Designing an antibody against a bacterial HNH nuclease domain-containing protein

The target is an HNH nuclease domain-containing protein from bacteria: MSRITRKVRSRIAVQANYQCGYCQMQEVVSGVPLTIEHILPIAHGGGDDEANLWLSCRLCNEAKGALITAIDPQTDQYVPLFNPRSQVWKEYFAWDEAGTHIIGQNRIGRATIAALSLNSDLRVCSRAIWVEAGWHPPKNK

The starting antibody Fv, numbered sequentially along each chain, is: VH: EVQLLESGGGLVQPGGSLRLSCAASGFTFSSYYMSWVRQAPGKGLEWVSAIGARRGKTYYADSVKGRFTISRDNSKNTLYLQMNSLRAEDTAVYYCAKDLDKDAYWGQGTLVTVSS VL: DIQMTQSPSSLSASVGDRVTITCRASQSVADLLNWYQQKPGKAPKLLIYAASRLRSGVPSRFSGSGSGTDFTLTISSLQPEDFATYYCQQSYNTTSVTFGQGTKVEIK

Predicted complex (target, then binder):
Amino acid sequence: MSRITRKVRSRIAVQANYQCGYCQMQEVVSGVPLTIEHILPIAHGGGDDEANLWLSCRLCNEAKGALITAIDPQTDQYVPLFNPRSQVWKEYFAWDEAGTHIIGQNRIGRATIAALSLNSDLRVCSRAIWVEAGWHPPKNK
Amino acid sequence: EVQLLESGGGLVQPGGSLRLSCAASGFTFSSYYMSWVRQAPGKGLEWVSAIGARRGKTYYADSVKGRFTISRDNSKNTLYLQMNSLRAEDTAVYYCAKDLDKDAYWGQGTLVTVSS
Amino acid sequence: DIQMTQSPSSLSASVGDRVTITCRASQSVADLLNWYQQKPGKAPKLLIYAASRLRSGVPSRFSGSGSGTDFTLTISSLQPEDFATYYCQQSYNTTSVTFGQGTKVEIK
């Protein structure tokens, strides 16, 4: 039932600079292909139009599931999850000094980190290795 | 449409107590992080305390920790500040503030005077 | 705590003048910086949030800029109703909110 062509998949991968829209995991660094994710999940009526598609790693895609909102741990408010197609990553997140932890800069950023477990032990350990090798964080504009 | 109405201010001696109330209307009260912010006469704004949405976490400025307690009653759309062991430096207008970000709104404040 | 320092503490200006107020944070607050206007005996009113985003109903002569530690509020052409005290406030750490000390804008 997928209406997503190879041409559309390639275009989205280029737009996302071959990085997960949430955690910025780099395809070439991890060696694991990233997947097409639905910003509005199919469970909430999301479709396969390109405006609803982005690139994510398996961990982020599985953790997100059908979520569209999450709780900000500082304010306890429900807020929308970060939208990697329409929002600028560095306005919501930053890497800490070591490059191993993602810092939530606002309510949406913090809620997204919590809901998607963006700083789980496995992710932090992997990033530490990539930082030592000079491969992480990605050099984005 | 948004309204925040503070009450409970007044004159109190050092060491005394007061309870401030803030009646909220025109928005879904339980969905917002809420704060108390004070302003001493002729001085700037000083954040005092906040409480998260719903029955959320509480936060306090160091100057009031252990003496003040913030709470909310979502069924009454009311924010509270219990102030104990009051000092002269607590003299200020106390504002009830919604959100303190893009949806910020402030009441008109209630005056607390701590004087012997 | 994140310390917010405004400059100047006061200024005198005439109607029609361009007014610039600065705010410096002791550490990065990203773009999470709000500007408030307060008139004597009144509650503060939000003008700008997220450093540069104009609150609905605020005149376009108000603008904000900056990110990280250095921020600016600009009034392009001062009007009689703009004589007030202005405060910056970081919204980066909502567990310990801080304000600048204020800038009073007075009639020359």

All structures and outcomes here are computed predictions, plausible but untested by experiment.

Round 1. What happens on changing heavy serine 31 to asparagine and light aspartate 31 to asparagine? The serine grazes target Gln77, and the aspartate has no steady contact. Prediction: The pair scores above the start and becomes the running best. Neither asparagine gains a contact, and light Leu32 stops packing against target Gln105, so the contacts do not explain the gain.

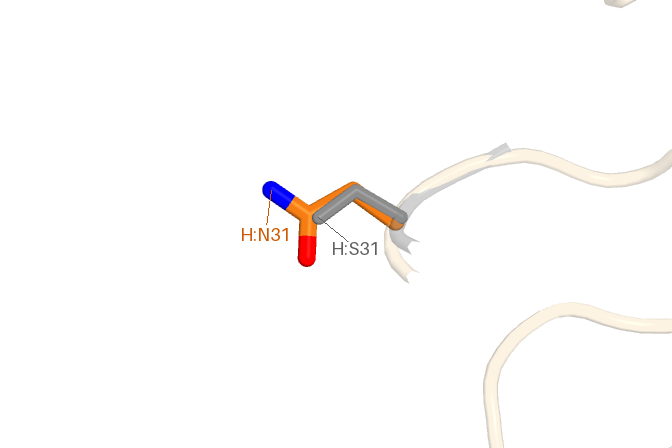
Heavy serine 31 to asparagine, with no target residue near enough to draw; close-ups show the old side chain in gray, the new in orange and target residues in blue. Only one of the repeated predictions is pictured each time, with dashes for its possible hydrogen bonds; the text counts only contacts that most of the models share.

Round 2. Heavy Asn31 brushes target Gln77, while light Thr95 rests against target Gln74. What comes of heavy asparagine 31 to lysine with light threonine 95 to proline? Prediction: This variant scores far below the running best and is dropped. The lysine gains a backbone hydrogen bond to Gln77 and the proline still meets Gln74, but heavy Lys57 loses its bonds to target Pro73 and Asp76. That loss may be the cost, though either substitution could cause it.

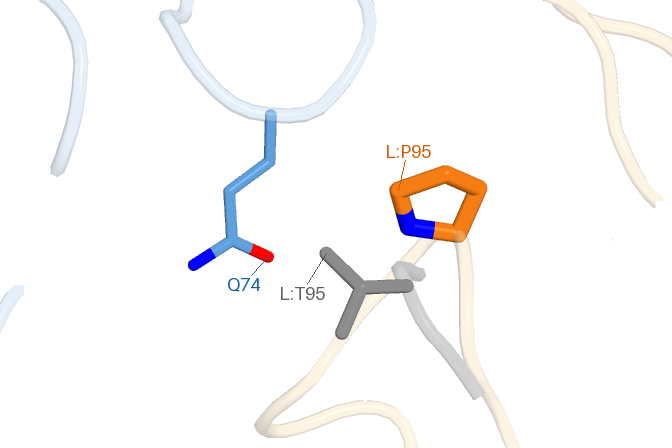
Light threonine 95 to proline, beside target Gln74.

Round 3. Heavy Tyr33 lies against target Thr75 and Gln77, with a backbone hydrogen bond to the latter. How does tyrosine 33 to arginine fare? Prediction: It scores far below the running best, so tyrosine stays. The antibody cannot be placed on the target with confidence. A flexible, charged side chain may be a poor replacement for the ring's flat packing surface.

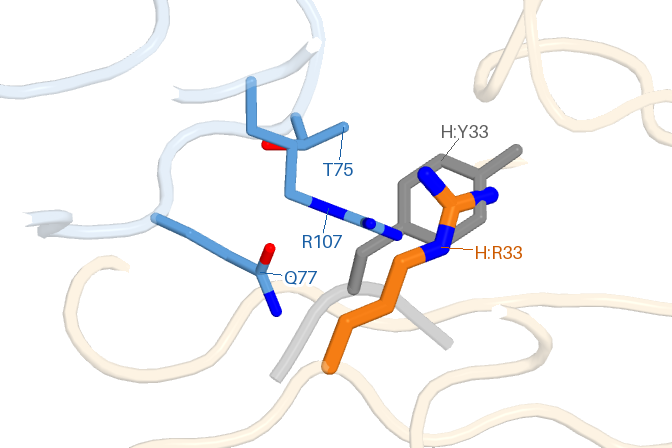
Heavy tyrosine 33 to arginine, with target Thr75, Gln77 and Arg107.

Round 4. What about light tyrosine 92 to arginine? This CDR-L3 tyrosine packs against target Gln105 and hydrogen-bonds through its backbone to target Arg110. Prediction: The substitution scores far below the running best and is discarded. The backbone bond survives, but the packing goes, as does the salt bridge from heavy Lys57 to target Asp76. A positive charge near Arg110 may add to the penalty.

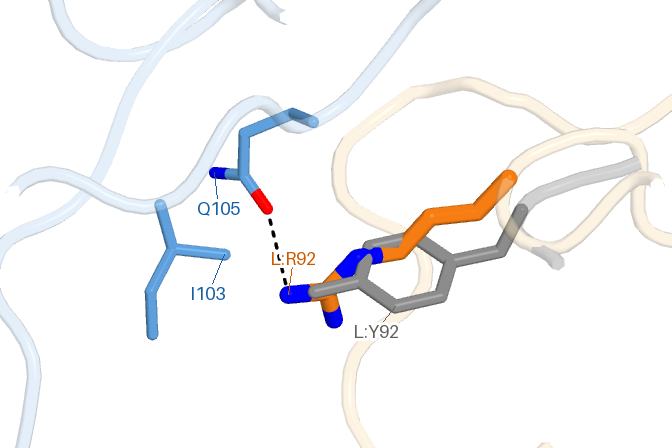
Light tyrosine 92 to arginine, with target Ile103 and Gln105.

Round 5. Heavy Asn31 makes only glancing contact with target Gln77. What does asparagine 31 to histidine do? Prediction: Histidine scores far below the running best, and asparagine remains. The new ring also just grazes Gln77, yet heavy Lys57 loses its hydrogen bond to target Pro73 and its salt bridge to target Asp76, and heavy Tyr59 stops packing against target Gln74. Together with round 2, this suggests that larger residues here shift how CDR-H2 sits.

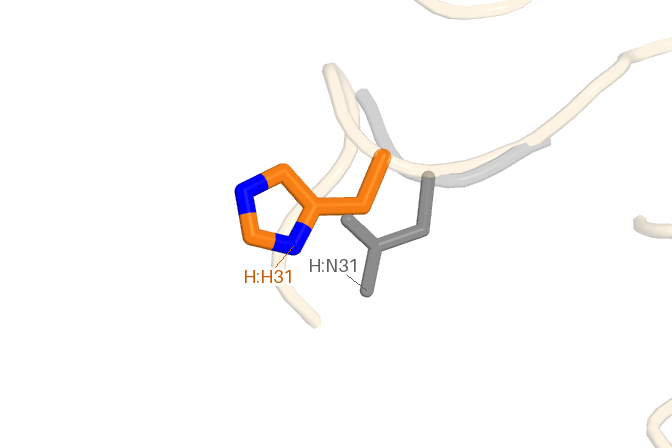
Heavy asparagine 31 to histidine, with no target residue near enough to draw.

Round 6. Heavy Ala53 forms a backbone-to-backbone hydrogen bond with target Thr75 and nestles against target Asp76 and Gln77, while light Asn93 skims target Gln74. What follows from heavy alanine 53 to proline with light asparagine 93 to aspartate? Prediction: Scoring far below the running best, the pair is set aside. No reliable bound arrangement emerges. Proline lacks an amide hydrogen and restricts the backbone, which could upset the pairing with Thr75, but the aspartate may also contribute.

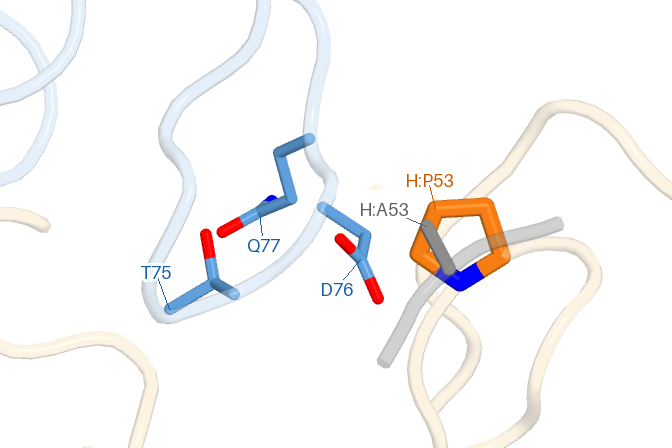
Heavy alanine 53 to proline, with target Thr75, Asp76 and Gln77.

Round 7. How does light tyrosine 92 to asparagine compare, where the tyrosine meets target Gln105 and its backbone bonds to target Arg110? Prediction: It scores below the running best and is not kept. The backbone bond again persists while the packing disappears. A short polar side chain probably cannot cover Gln105 as the ring does.

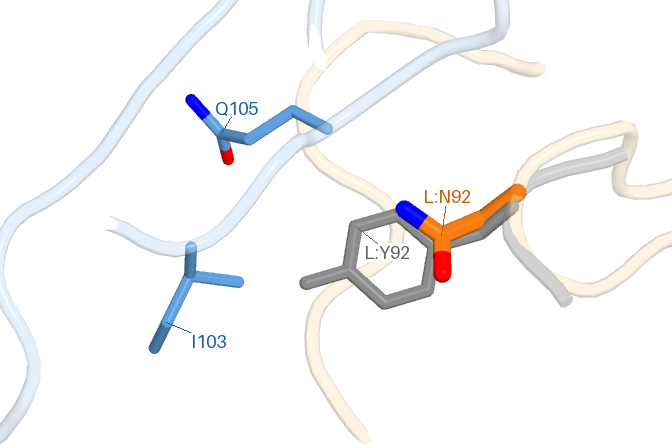
Light tyrosine 92 to asparagine, with target Ile103 and Gln105.

Round 8. Light Leu32, in CDR-L1, leans on target Asn106. What is the effect of leucine 32 to serine? Prediction: Serine scores above the running best and is carried forward with the two asparagines. It trades the packing for a hydrogen bond to the backbone of target Gln105, and heavy Asp101 gains packing and a salt bridge with target Arg107. The small hydroxyl side chain seems to suit this polar stretch and may let CDR-H3 settle closer.

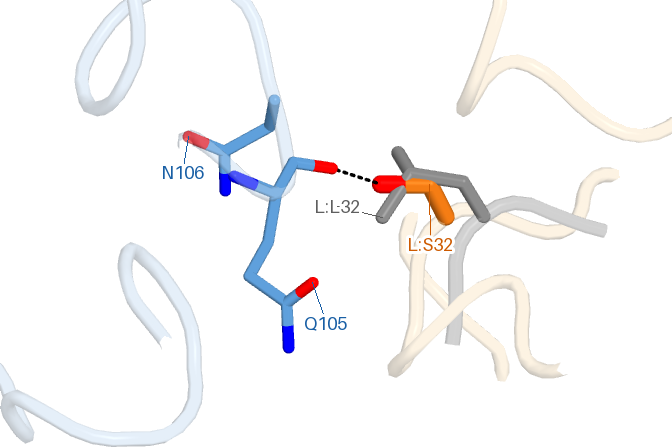
Light leucine 32 to serine, with target Gln105 and Asn106.

Round 9. Heavy Tyr32 just reaches target Gln77, and light Asn31 now brushes target Glu91 and Asn106. What do heavy tyrosine 32 to phenylalanine and light asparagine 31 to histidine do together? Prediction: They score about level with the running best, which stands. Phenylalanine grazes Gln77 and histidine grazes Glu91, so both probably contribute little at the rim of the interface.

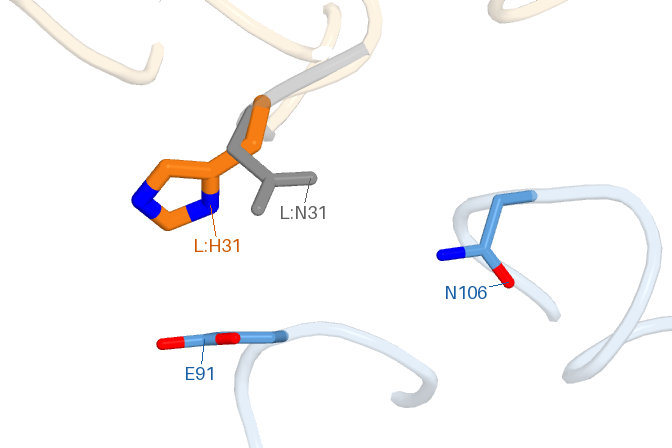
Light asparagine 31 to histidine, with target Glu91 and Asn106.

Round 10. What results from heavy tyrosine 59 to phenylalanine with heavy aspartate 101 to glutamate? The tyrosine packs against target Gln74 and hydrogen-bonds to its backbone, and the aspartate forms a salt bridge with target Arg107. Prediction: The variant scores far below the running best and is dropped. Glutamate keeps the bridge, but phenylalanine, lacking the hydroxyl, loses the hydrogen bond and most contact with Gln74. Light Arg53 gains a salt bridge to target Glu91, while heavy Lys57 loses its own to target Asp76. The missing hydroxyl is a plausible cause, though it is not tested alone.

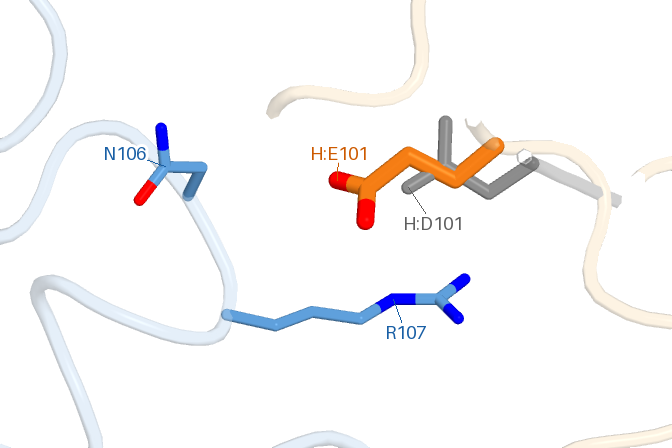
Heavy aspartate 101 to glutamate, with target Asn106 and Arg107.

Round 11. Light Asn31 skims target Glu91 and Asn106, and light Tyr92 engages target Gln105 and Arg110. How does asparagine 31 to lysine fare with tyrosine 92 to leucine? Prediction: The pair scores on a par with the running best and is not adopted. Lysine forms a salt bridge with Glu91, and leucine preserves both the Gln105 packing and the backbone bond to Arg110. Hydrophobic bulk may be enough at light 92, although a gain from one substitution could mask a loss from the other.

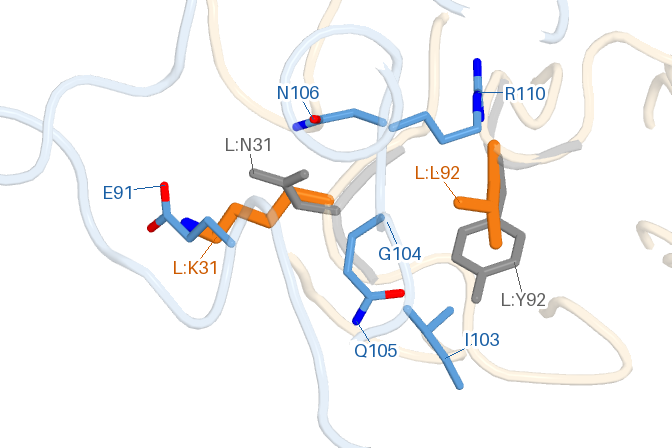
Light tyrosine 92 to leucine and light asparagine 31 to lysine, with target residues including Glu91, Gln105 and Arg110.

Round 12. Heavy Ala53 sits against target Thr75, Asp76 and Gln77, while heavy Arg54 bonds to the Asp76 backbone and lies on target Tyr78. What about alanine 53 to asparagine with arginine 54 to isoleucine? Prediction: The result scores below the running best, so neither is kept. Asparagine retains alanine's contacts and adds hydrogen bonds to the Asp76 and Gln77 backbones, and isoleucine packs against target Ile71, Asp76 and Tyr78. However, Asp76 loses the arginine's hydrogen bond and its salt bridge with heavy Lys57. Less positive charge around this acidic residue may outweigh the added contacts.

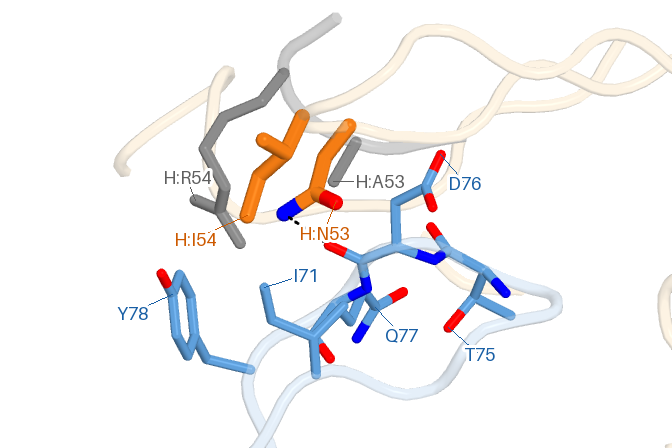
Heavy alanine 53 to asparagine and heavy arginine 54 to isoleucine, with target Ile71, Thr75, Asp76, Gln77 and Tyr78.

Round 13. What happens with heavy alanine 53 to leucine and heavy tyrosine 59 to alanine? The alanine contacts target Thr75 through Gln77, and the tyrosine holds target Gln74. Prediction: This combination scores far below the running best and is discarded. Its placement is too uncertain for contacts to be read. Crowding at heavy 53, loss of the ring and hydroxyl at heavy 59, or both could be responsible.

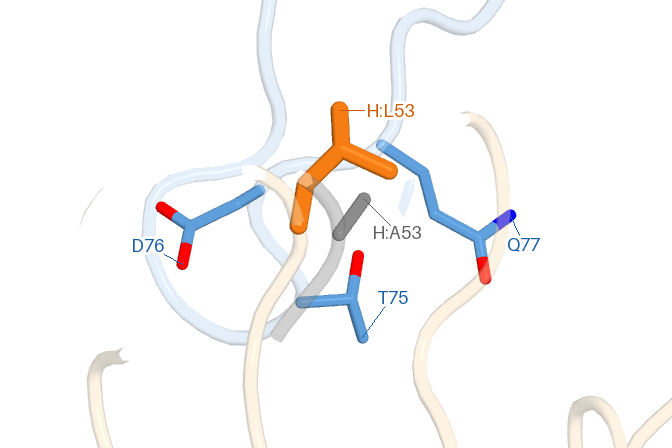
Heavy alanine 53 to leucine, laid onto the earlier design's pose, with target Thr75, Asp76 and Gln77.

Round 14. Heavy Gly56, in CDR-H2, lightly touches target Asp76. What does glycine 56 to lysine bring? Prediction: It scores about the same as the running best, and glycine stays. The new lysine makes a backbone hydrogen bond to Asp76, while heavy Lys57 loses its backbone bond and salt bridge to that residue. The changes may roughly cancel, with positive charge still close by.

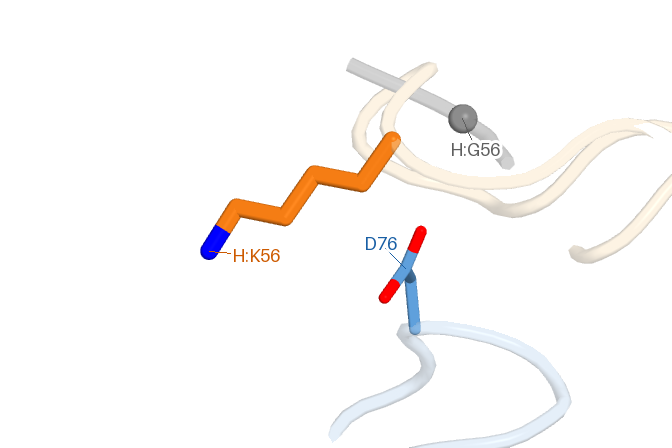
Heavy glycine 56 to lysine, beside target Asp76.

Round 15. Light Ala30 rests against target Gln105. How does the design respond to alanine 30 to glutamine? Prediction: Glutamine scores far below the running best and is rejected. It keeps the packing and adds a hydrogen bond to Gln105, but heavy Tyr59 no longer packs against target Gln74. The local contacts do not explain so large a drop; perhaps the longer side chain tilts the antibody.

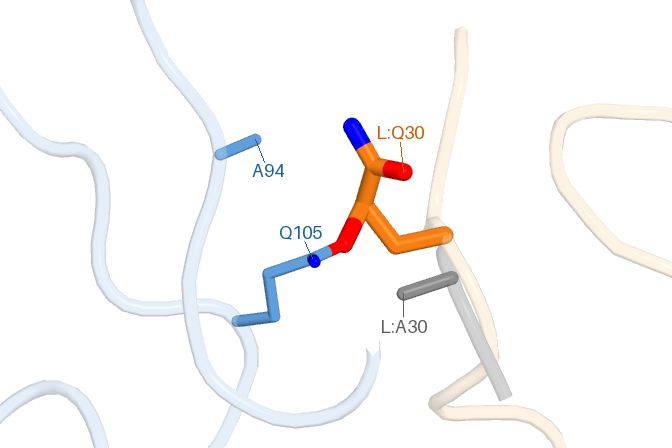
Light alanine 30 to glutamine, with target Ala94 and Gln105.

Round 16. With light Ser32 in place, what does heavy tyrosine 33 to arginine do? The tyrosine still lies against target Thr75 and Gln77. Prediction: The substitution again scores far below the running best and is left out. Arginine keeps the Thr75 packing and the backbone bond to Gln77, but loses the Gln77 packing, and heavy Lys57 lets go of target Pro73 and Asp76. The ring likely helps seat this whole target segment.

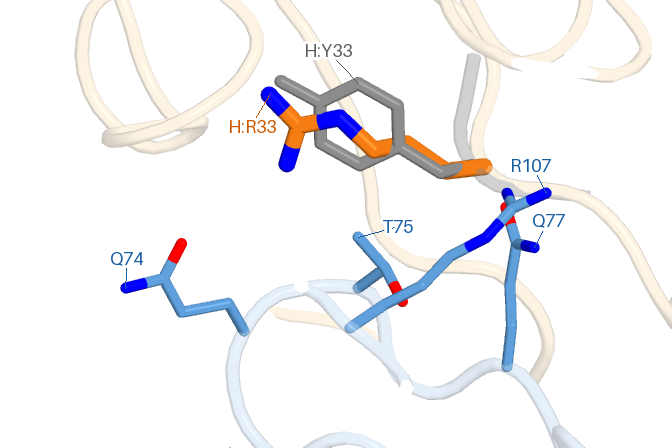
Heavy tyrosine 33 to arginine, with target Gln74, Thr75, Gln77 and Arg107.

The overall best is the design from round 8, carrying heavy serine 31 to asparagine, light aspartate 31 to asparagine and light leucine 32 to serine. It scores far above the start, and its interface is predicted with confidence.

Its sequence is: VH: EVQLLESGGGLVQPGGSLRLSCAASGFTFSNYYMSWVRQAPGKGLEWVSAIGARRGKTYYADSVKGRFTISRDNSKNTLYLQMNSLRAEDTAVYYCAKDLDKDAYWGQGTLVTVSS VL: DIQMTQSPSSLSASVGDRVTITCRASQSVANSLNWYQQKPGKAPKLLIYAASRLRSGVPSRFSGSGSGTDFTLTISSLQPEDFATYYCQQSYNTTSVTFGQGTKVEIK

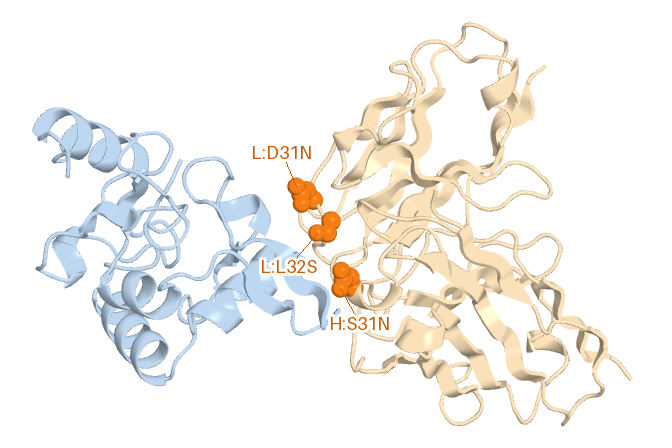
The whole final complex, with the target in pale blue, the antibody in pale orange and side chains that differ from the start as orange spheres.

The predictions favor a binder that holds two stretches of this target together. Along target Pro73 to Tyr78, they favor tyrosine at heavy 33 for packing, a small alanine at heavy 53 for backbone pairing, and the positive heavy Arg54 and Lys57 near target Asp76. Heavy Tyr59 and light Thr94 supply hydroxyl groups that bond to target Gln74, with light Thr95 packed alongside.

Along target Gln105 to Arg110, they favor acidic residues at heavy 99 and 101 facing target Arg107. Target Gln105 is best met by a compact alanine at light 30, a large packing residue at light 92 (tyrosine, or possibly leucine) and a serine at light 32, the only substitution that improves the design when tested alone.

The predictions disfavor arginine in place of heavy Tyr33 or light Tyr92, asparagine at light 92, and larger residues at light 30 or heavy 31. Replacing heavy Ala53 or Tyr59 also looks risky, though that evidence comes from paired substitutions. Several lower-scoring variants lose the salt bridge from heavy Lys57 to target Asp76, so it is worth watching, even if round 14 tolerates its loss. A new hydrogen bond or salt bridge does not ensure better predicted binding, and should be weighed against what changes across the rest of the interface.